# Mutations in a minibinder against a Pseudomonas C39 family peptidase

The target is a C39 family peptidase from Pseudomonas.

Target sequence: MERAMPKVKPSTGGIYAQDVADLMRSEGVPASAFGNRNVADLTRYTSSGTPVVVRIADRIGGSDFSHFVVVDGVTTRNGVAVVAIRDPHGAQYFSPVATFEKNFTGEVVVPRSALK

Starting minibinder sequence: MSELQQYVDKLEDALKGAKDKNDVLRIYLEYLIAFIEAVYKDGEKSEDTNKLLKKFRKLFKKYKKKQ

Backbone model:
Amino acid sequence: MERAMPKVKPSTGGIYAQDVADLMRSEGVPASAFGNRNVADLTRYTSSGTPVVVRIADRIGGSDFSHFVVVDGVTTRNGVAVVAIRDPHGAQYFSPVATFEKNFTGEVVVPRSALK
Amino acid sequence: MSELQQYVDKLEDALKGAKDKNDVLRIYLEYLIAFIEAVYKDGEKSEDTNKLLKKFRKLFKKYKKKQ
Repeated sequence: MERAMPKVKPSTGGIYAQDVADLMRSEGVPASAFGNRNVADLTRYTSSGTPVVVRIADRIGGSDFSHFVVVDGVTTRNGVAVVAIRDPHGAQYFSPVATFEKNFTGEVVVPRSALK
Repeated sequence: MSELQQYVDKLEDALKGAKDKNDVLRIYLEYLIAFIEAVYKDGEKSEDTNKLLKKFRKLFKKYKKKQ
């Protein structure tokens, strides 16, 4: 059971997308981690309603701080392309794609159901 | 381990409002990520962490089945 916890690298101060995928898999949610993804990829993954987990840089603390958020989808609001986000701190919001792209690391955890 | 238990309690409350299987997954992932980040800050040394993850798993399966 202890081996189900994600492995973290203290020298980097964080959790990697693969660690999140491994944890989800151990919890019974098959998932894969990918790098170098873009918003078009997120649109594809979420098109049937399946959420994905993405890593974003902390805008206040710079690139040394980052965290994971849940992306529910990519859509348009008032003529602006936006990413629908659930931040673990309880916030749900829409981020303009242009803003999201500045902070998105390209790391994503995709549940198997989104890869049909 | 009362502080980490709150993530399980909050997850259950949020899952009661889930509208479909994707909503269950969205809520589960949100709280799982919050939990793991809290565990990381705490030094990753609690034996109770695995017990709490089992509760996460049980809640996920319960509410997914309800949809």

All structures and binding outcomes described here are computed predictions rather than measurements.

## R26S, L29H, L32Y and L53K

Together, R26S, L29H, L32Y and L53K are expected to lower affinity sharply relative to the starting design, which remains the current lead. In the lead, R26 of binder helix 2 hydrogen-bonds to the backbone of target G49. The binder's three leucines cover a largely nonpolar surface that includes target M5, L23, M24 and V53. The candidate cannot be placed reliably, so its contacts are unknown. Adding polar groups against this surface is plausibly costly, but no single mutation can be blamed.

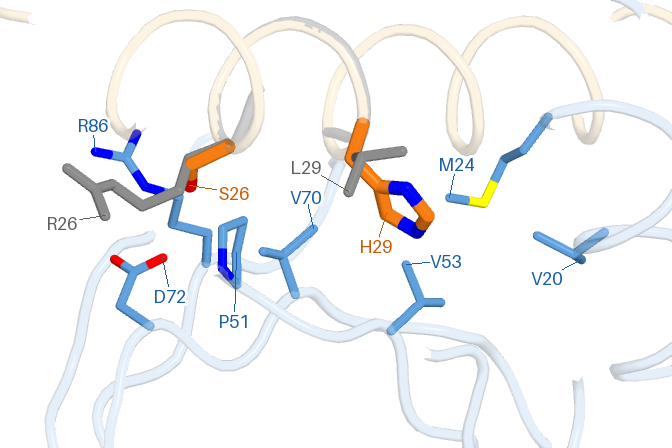
L29H and R26S near target M24, P51, V53 and R86, with the candidate laid onto the earlier pose, old side chains in gray, new ones in orange and target residues in blue. The close-ups each come from a single predicted structure, whose polar contacts are dashed; the text counts only contacts that most of the models share.

## L32F, I33S, Y40D and G43P

Judged against the current lead, L32F, I33S, Y40D and G43P confer diminished predicted binding and are discarded. In binder helix 2, F32 adds contact with target M24, but S33 only grazes target F68, whereas isoleucine packs against V53, F68 and P88. Binder D40 gives up tyrosine's hydrogen bonds to the backbone of target G13 and G14 and forms a salt bridge with K9, which the binder's loop residue P43 brushes. The new contacts may not repay the lost packing and hydrogen bonds.

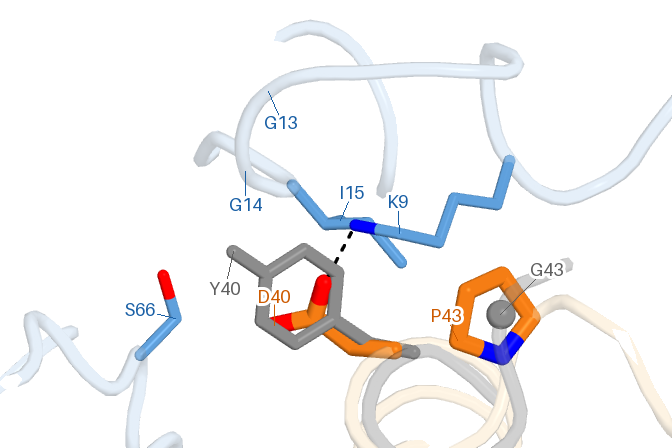
Y40D and G43P near target K9, G13, G14 and I15, with the old binder laid onto the new pose.

## I33V, E37N, F56M and F60Y

The combination of I33V, E37N, F56M and F60Y is likely beneficial for predicted binding and becomes the current lead. Binder V33 keeps target V53 and F68 and exchanges P88 for V70. Where E37 scarcely reaches the target, N37 rests against target H67 and hydrogen-bonds to the F68 backbone. In binder helix 3, M56 makes no lasting contact, and Y60 retains phenylalanine's contact with target V29. A closer fit to the target's strands could explain the gain, although no mutation is isolated.

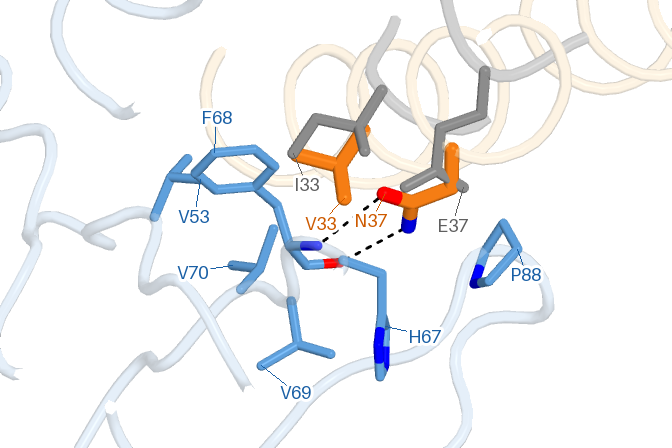
I33V and E37N beside target V53, H67, F68 and V70.

## N22E, A34D, Y60A and K61R

The modelled effect of N22E, A34D, Y60A and K61R on binding is strongly detrimental, so none is kept. Binder E22 hydrogen-bonds to target T50 instead of the G49 backbone, and D34 stays against target P88 while adding a hydrogen bond to H89. Binder A60 loses target V29, and R61, like the lysine, has only glancing contact with target E27. Partly burying the new carboxylates may cost more than their hydrogen bonds return, though the lost packing could also contribute.

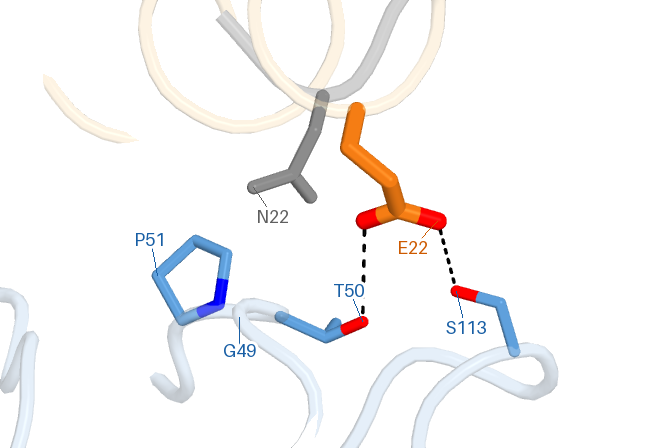
N22E near target G49, T50 and P51.

## R26Y

With R26Y, the binder is predicted to bind much less tightly, and the arginine stays. Binder R26 lies against target P51 and R86, close to the latter's like charge. Tyrosine removes that repulsion, adds packing against target V70 and D72, and hydrogen-bonds to D72 and R86. Binder L25 and L53 lose some packing, but the contacts do not readily explain so large a decline. A rigid ring may suit this charged site less well than a flexible cation.

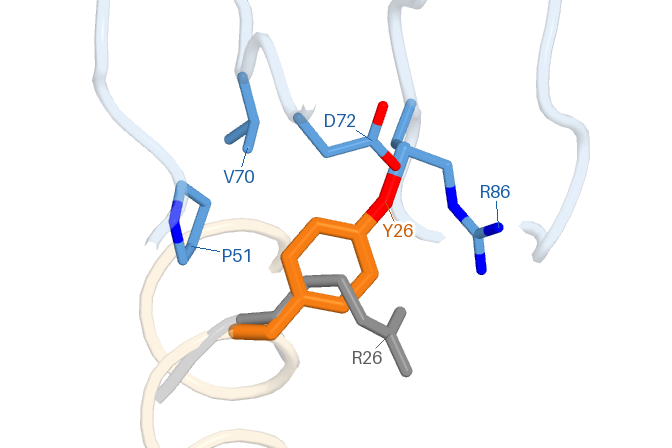
R26Y among target P51, V70, D72 and R86.

## N22Q

N22Q is expected to raise affinity and is carried into the current lead. Near the start of binder helix 2, asparagine hydrogen-bonds to the backbone of target G49. Glutamine, longer by one methylene, bonds to the S48 backbone and packs against G49. Binder R26 now bonds to the G49 backbone, and binder N50 to that of target M5. The extra reach plausibly lets Q22 and R26 engage the same target loop together.

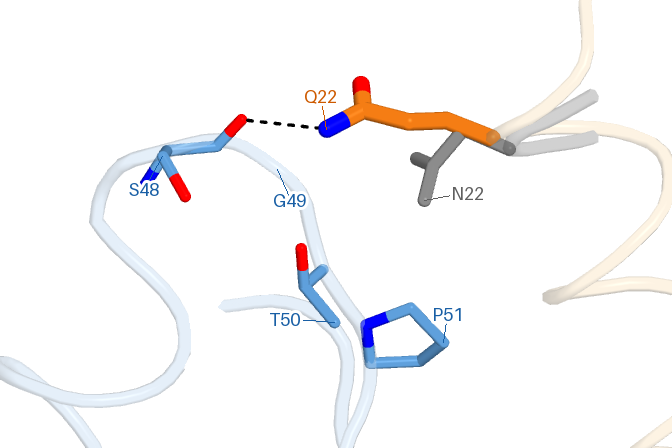
N22Q beside target S48, G49, T50 and P51.

## L29N

Against the current lead, L29N confers greatly diminished predicted binding and is dropped. Binder L29, in helix 2, packs against target M24, whereas the asparagine candidate yields no dependable structure of the complex. Since the two side chains are similar in size, polarity is the likely cause: an amide gives up water here with little prospect of new hydrogen bonds. The earlier candidate containing L29H fits this interpretation.

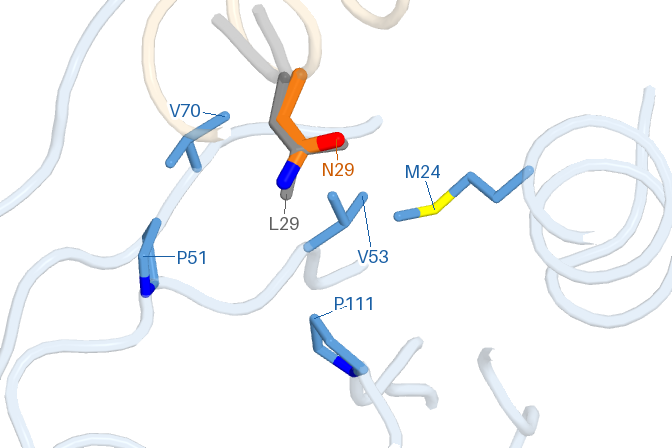
L29N near target M24, P51, V53 and V70.

## E30I

E30I is likely beneficial for predicted binding and joins the current lead. Binder E30 lies against target R86 and P88 and forms a salt bridge with R86. Isoleucine sacrifices the bridge but keeps both neighbours and reaches target V70. Elsewhere, binder R26 gains a salt bridge with target D72, binder Y7 meets P88, and binder K41 meets H67. Nonpolar packing, with these adjustments, seems worth more than the original ion pair.

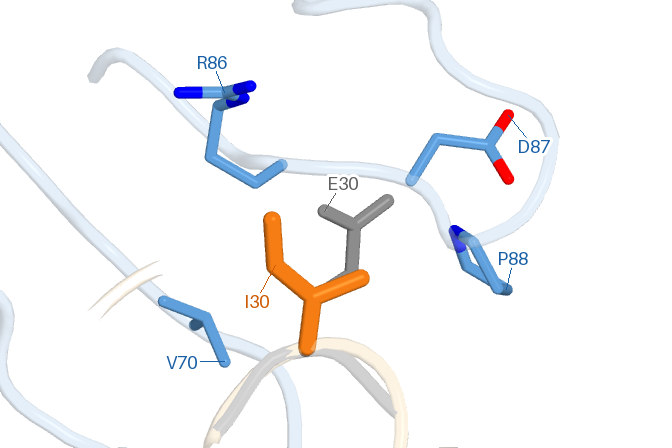
I30 replacing E30 beside target V70, R86 and P88.

## I36V

The computed effect of I36V on binding is essentially neutral, and the current lead keeps isoleucine. Binder I36, in helix 2, packs against target V20 and L23, while the shorter valine only skims M5, I15 and L23. Close packing at this position therefore appears dispensable, at least when the side chain remains nonpolar.

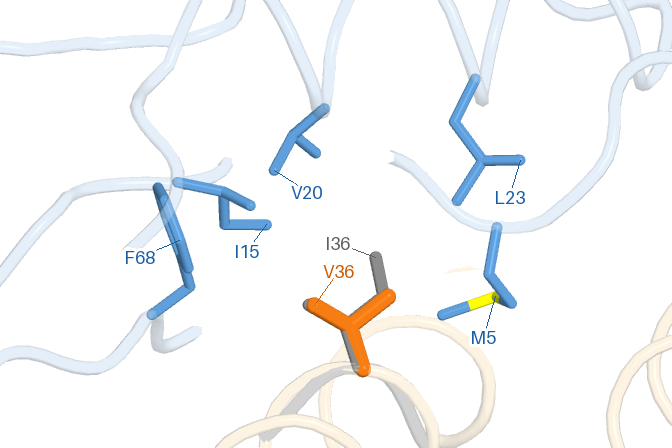
I36V near target M5, I15, V20 and L23.

## G43P

With G43P, the binder is predicted to bind about as tightly, and the mutation is not retained. Glycine in this binder loop has no persistent target contact. Proline touches target V8, while binder K41 loses target H67. The loop evidently tolerates a more rigid residue, suggesting that G43P is not the main liability in the earlier candidate containing it.

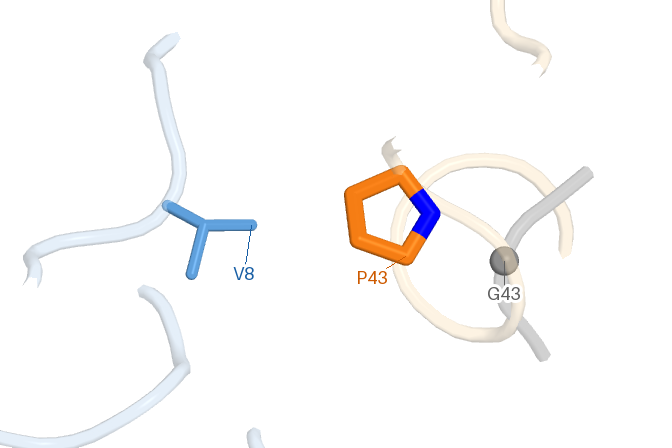
G43P beside target V8.

## K10Q

K10Q is expected to leave affinity about intact, so the current lead is unchanged. Binder K10, in helix 1, only brushes target P88 and H89, and glutamine only brushes P88. At such a peripheral position, the positive charge seems to matter little.

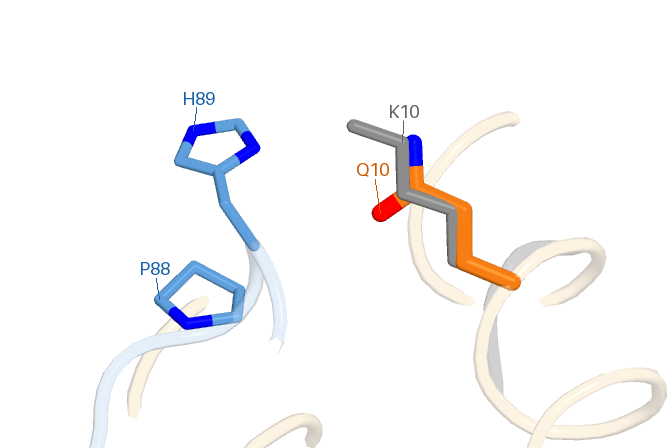
K10Q near target P88 and H89.

## Y60I

Judged against the current lead, Y60I confers no appreciable change in predicted binding and is set aside. Binder Y60 rests against target V29, whereas isoleucine makes only faint contact with V29 and E27. Packing is gained and lost along binder helix 2, perhaps in balance. An aromatic ring appears unnecessary at this position.

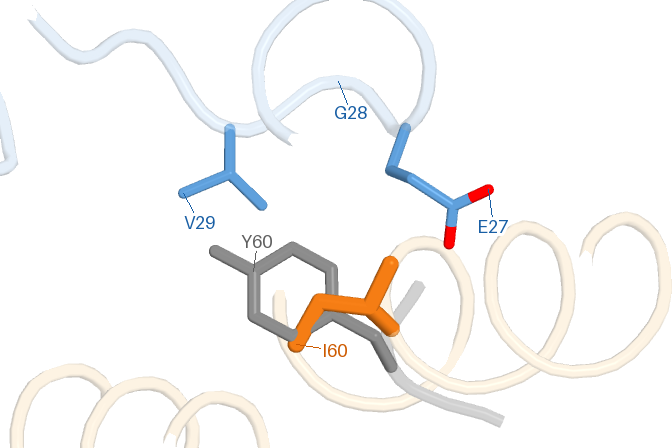
Y60I beside target E27, G28 and V29.

## N37F

N37F is likely very detrimental to predicted binding, and asparagine is retained. Phenylalanine keeps the contact with target H67 and adds F65, but it cannot hydrogen-bond to the F68 backbone as binder N37 does. Binder V33 also loses target V69 and V70, and binder I36 loses target V20. The ring plausibly both removes a polar anchor and displaces helix 2 from the target's strands.

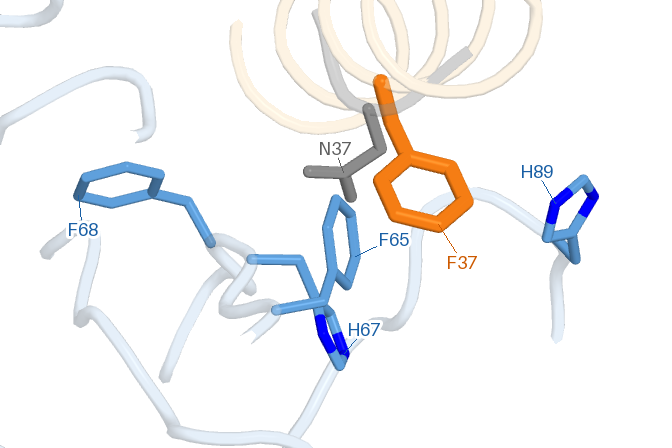
N37F near target F65, H67 and F68.

## I30M, I36V, Y40D and T49I

The predicted effect of I30M, I36V, Y40D and T49I on binding is detrimental, and the current lead stands. Binder M30 keeps target R86 and P88 but loses V70, V36 shifts to target I15, and I49 loses threonine's marginal contact with target M5. Binder Y40 packs against target M5, P6, V8 and I15 and bonds to the P6 backbone. D40 retains only I15 and instead makes a salt bridge and a backbone hydrogen bond with target K9. Because I36V alone is neutral, suspicion falls on the others, particularly Y40D, although it is never tested alone.

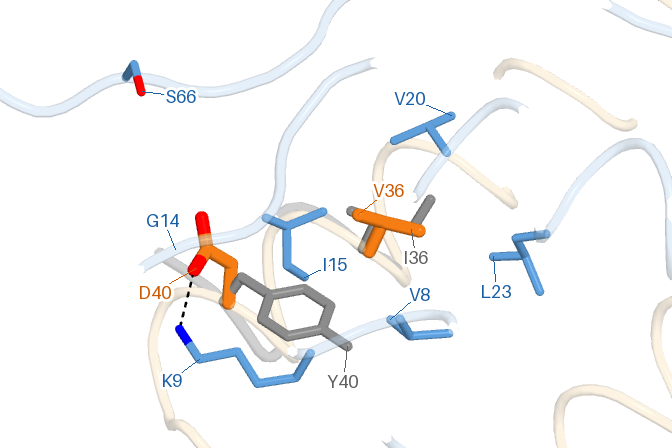
Y40D and I36V near target V8, K9, I15 and L23.

## R26F

With R26F, the binder is predicted to bind less tightly, so R26 remains. Phenylalanine packs against target P51, V70, D72 and R86 but forfeits arginine's salt bridge with D72 and hydrogen bond to the G49 backbone. Binder I30 also loses target V70. As with tyrosine, broader contact from a ring seems a poor substitute for a flexible, charged side chain.

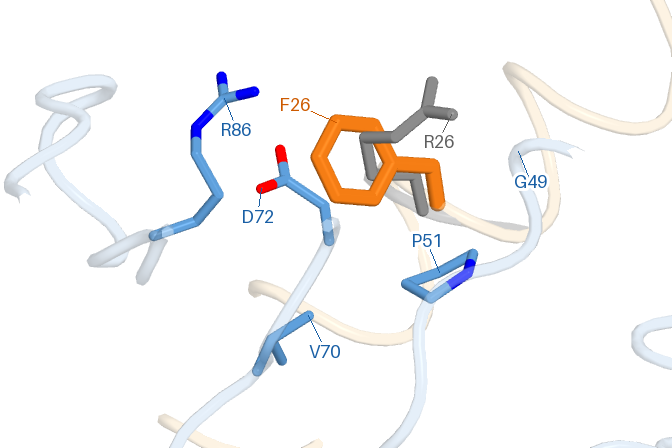
R26F among target G49, P51, V70, D72 and R86.

## Y60H

Y60H is expected to leave affinity essentially intact and is not adopted. Histidine only grazes target E27 and V29, loosening tyrosine's contact with V29, and binder K41 loses target H67. Together with Y60I, this suggests that the position accepts quite different chemistries.

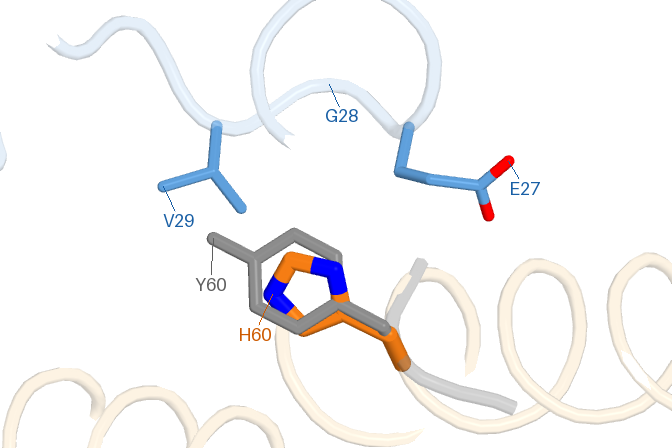
Y60H beside target E27, G28 and V29.

## The final design

The best design is the candidate produced by E30I, which also carries N22Q, I33V, E37N, F56M and F60Y. It is predicted to bind far better than the starting design, and its interface is modelled with confidence.

Final sequence: MSELQQYVDKLEDALKGAKDKQDVLRIYLIYLVAFINAVYKDGEKSEDTNKLLKKMRKLYKKYKKKQ

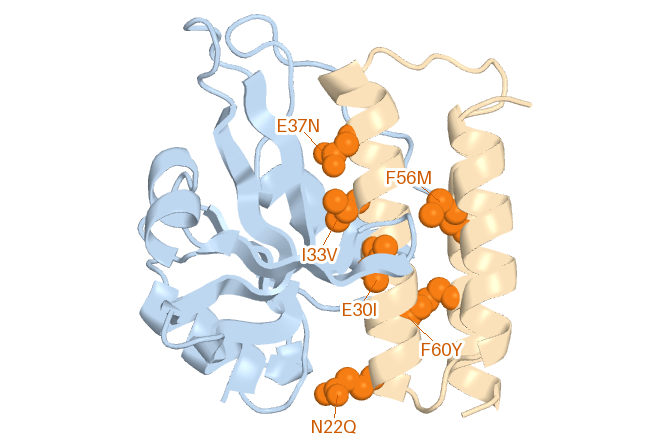
The final complex, with the target in pale blue, the binder in pale orange and side chains that differ from the start as orange spheres.

## What the predictions favor

The predictions favor an interface carried by binder helix 2, with nonpolar side chains at its centre. These are leucine at 29 against target M24, isoleucine at 30 against target V70, R86 and P88, and valine at 33 against target V53 and F68 to V70, although the valine is only tested in combination.

Around this core, they favor polar side chains that reach the target's backbone: binder Q22 to S48, binder R26 to G49 (with a salt bridge to D72), and binder N37 to F68. Tyrosine at binder position 40, covering the target's N-terminal segment, also appears worth keeping. Binder positions 10, 36, 43 and 60 tolerate the single mutations tried without predicted benefit.

The predictions disfavor a polar residue at binder position 29 and aromatic rings at 26 or 37. Less certainly, they also disfavor new acidic residues at 22, 34 or 40. An added hydrogen bond or salt bridge is not in itself a sign of better predicted binding to this target.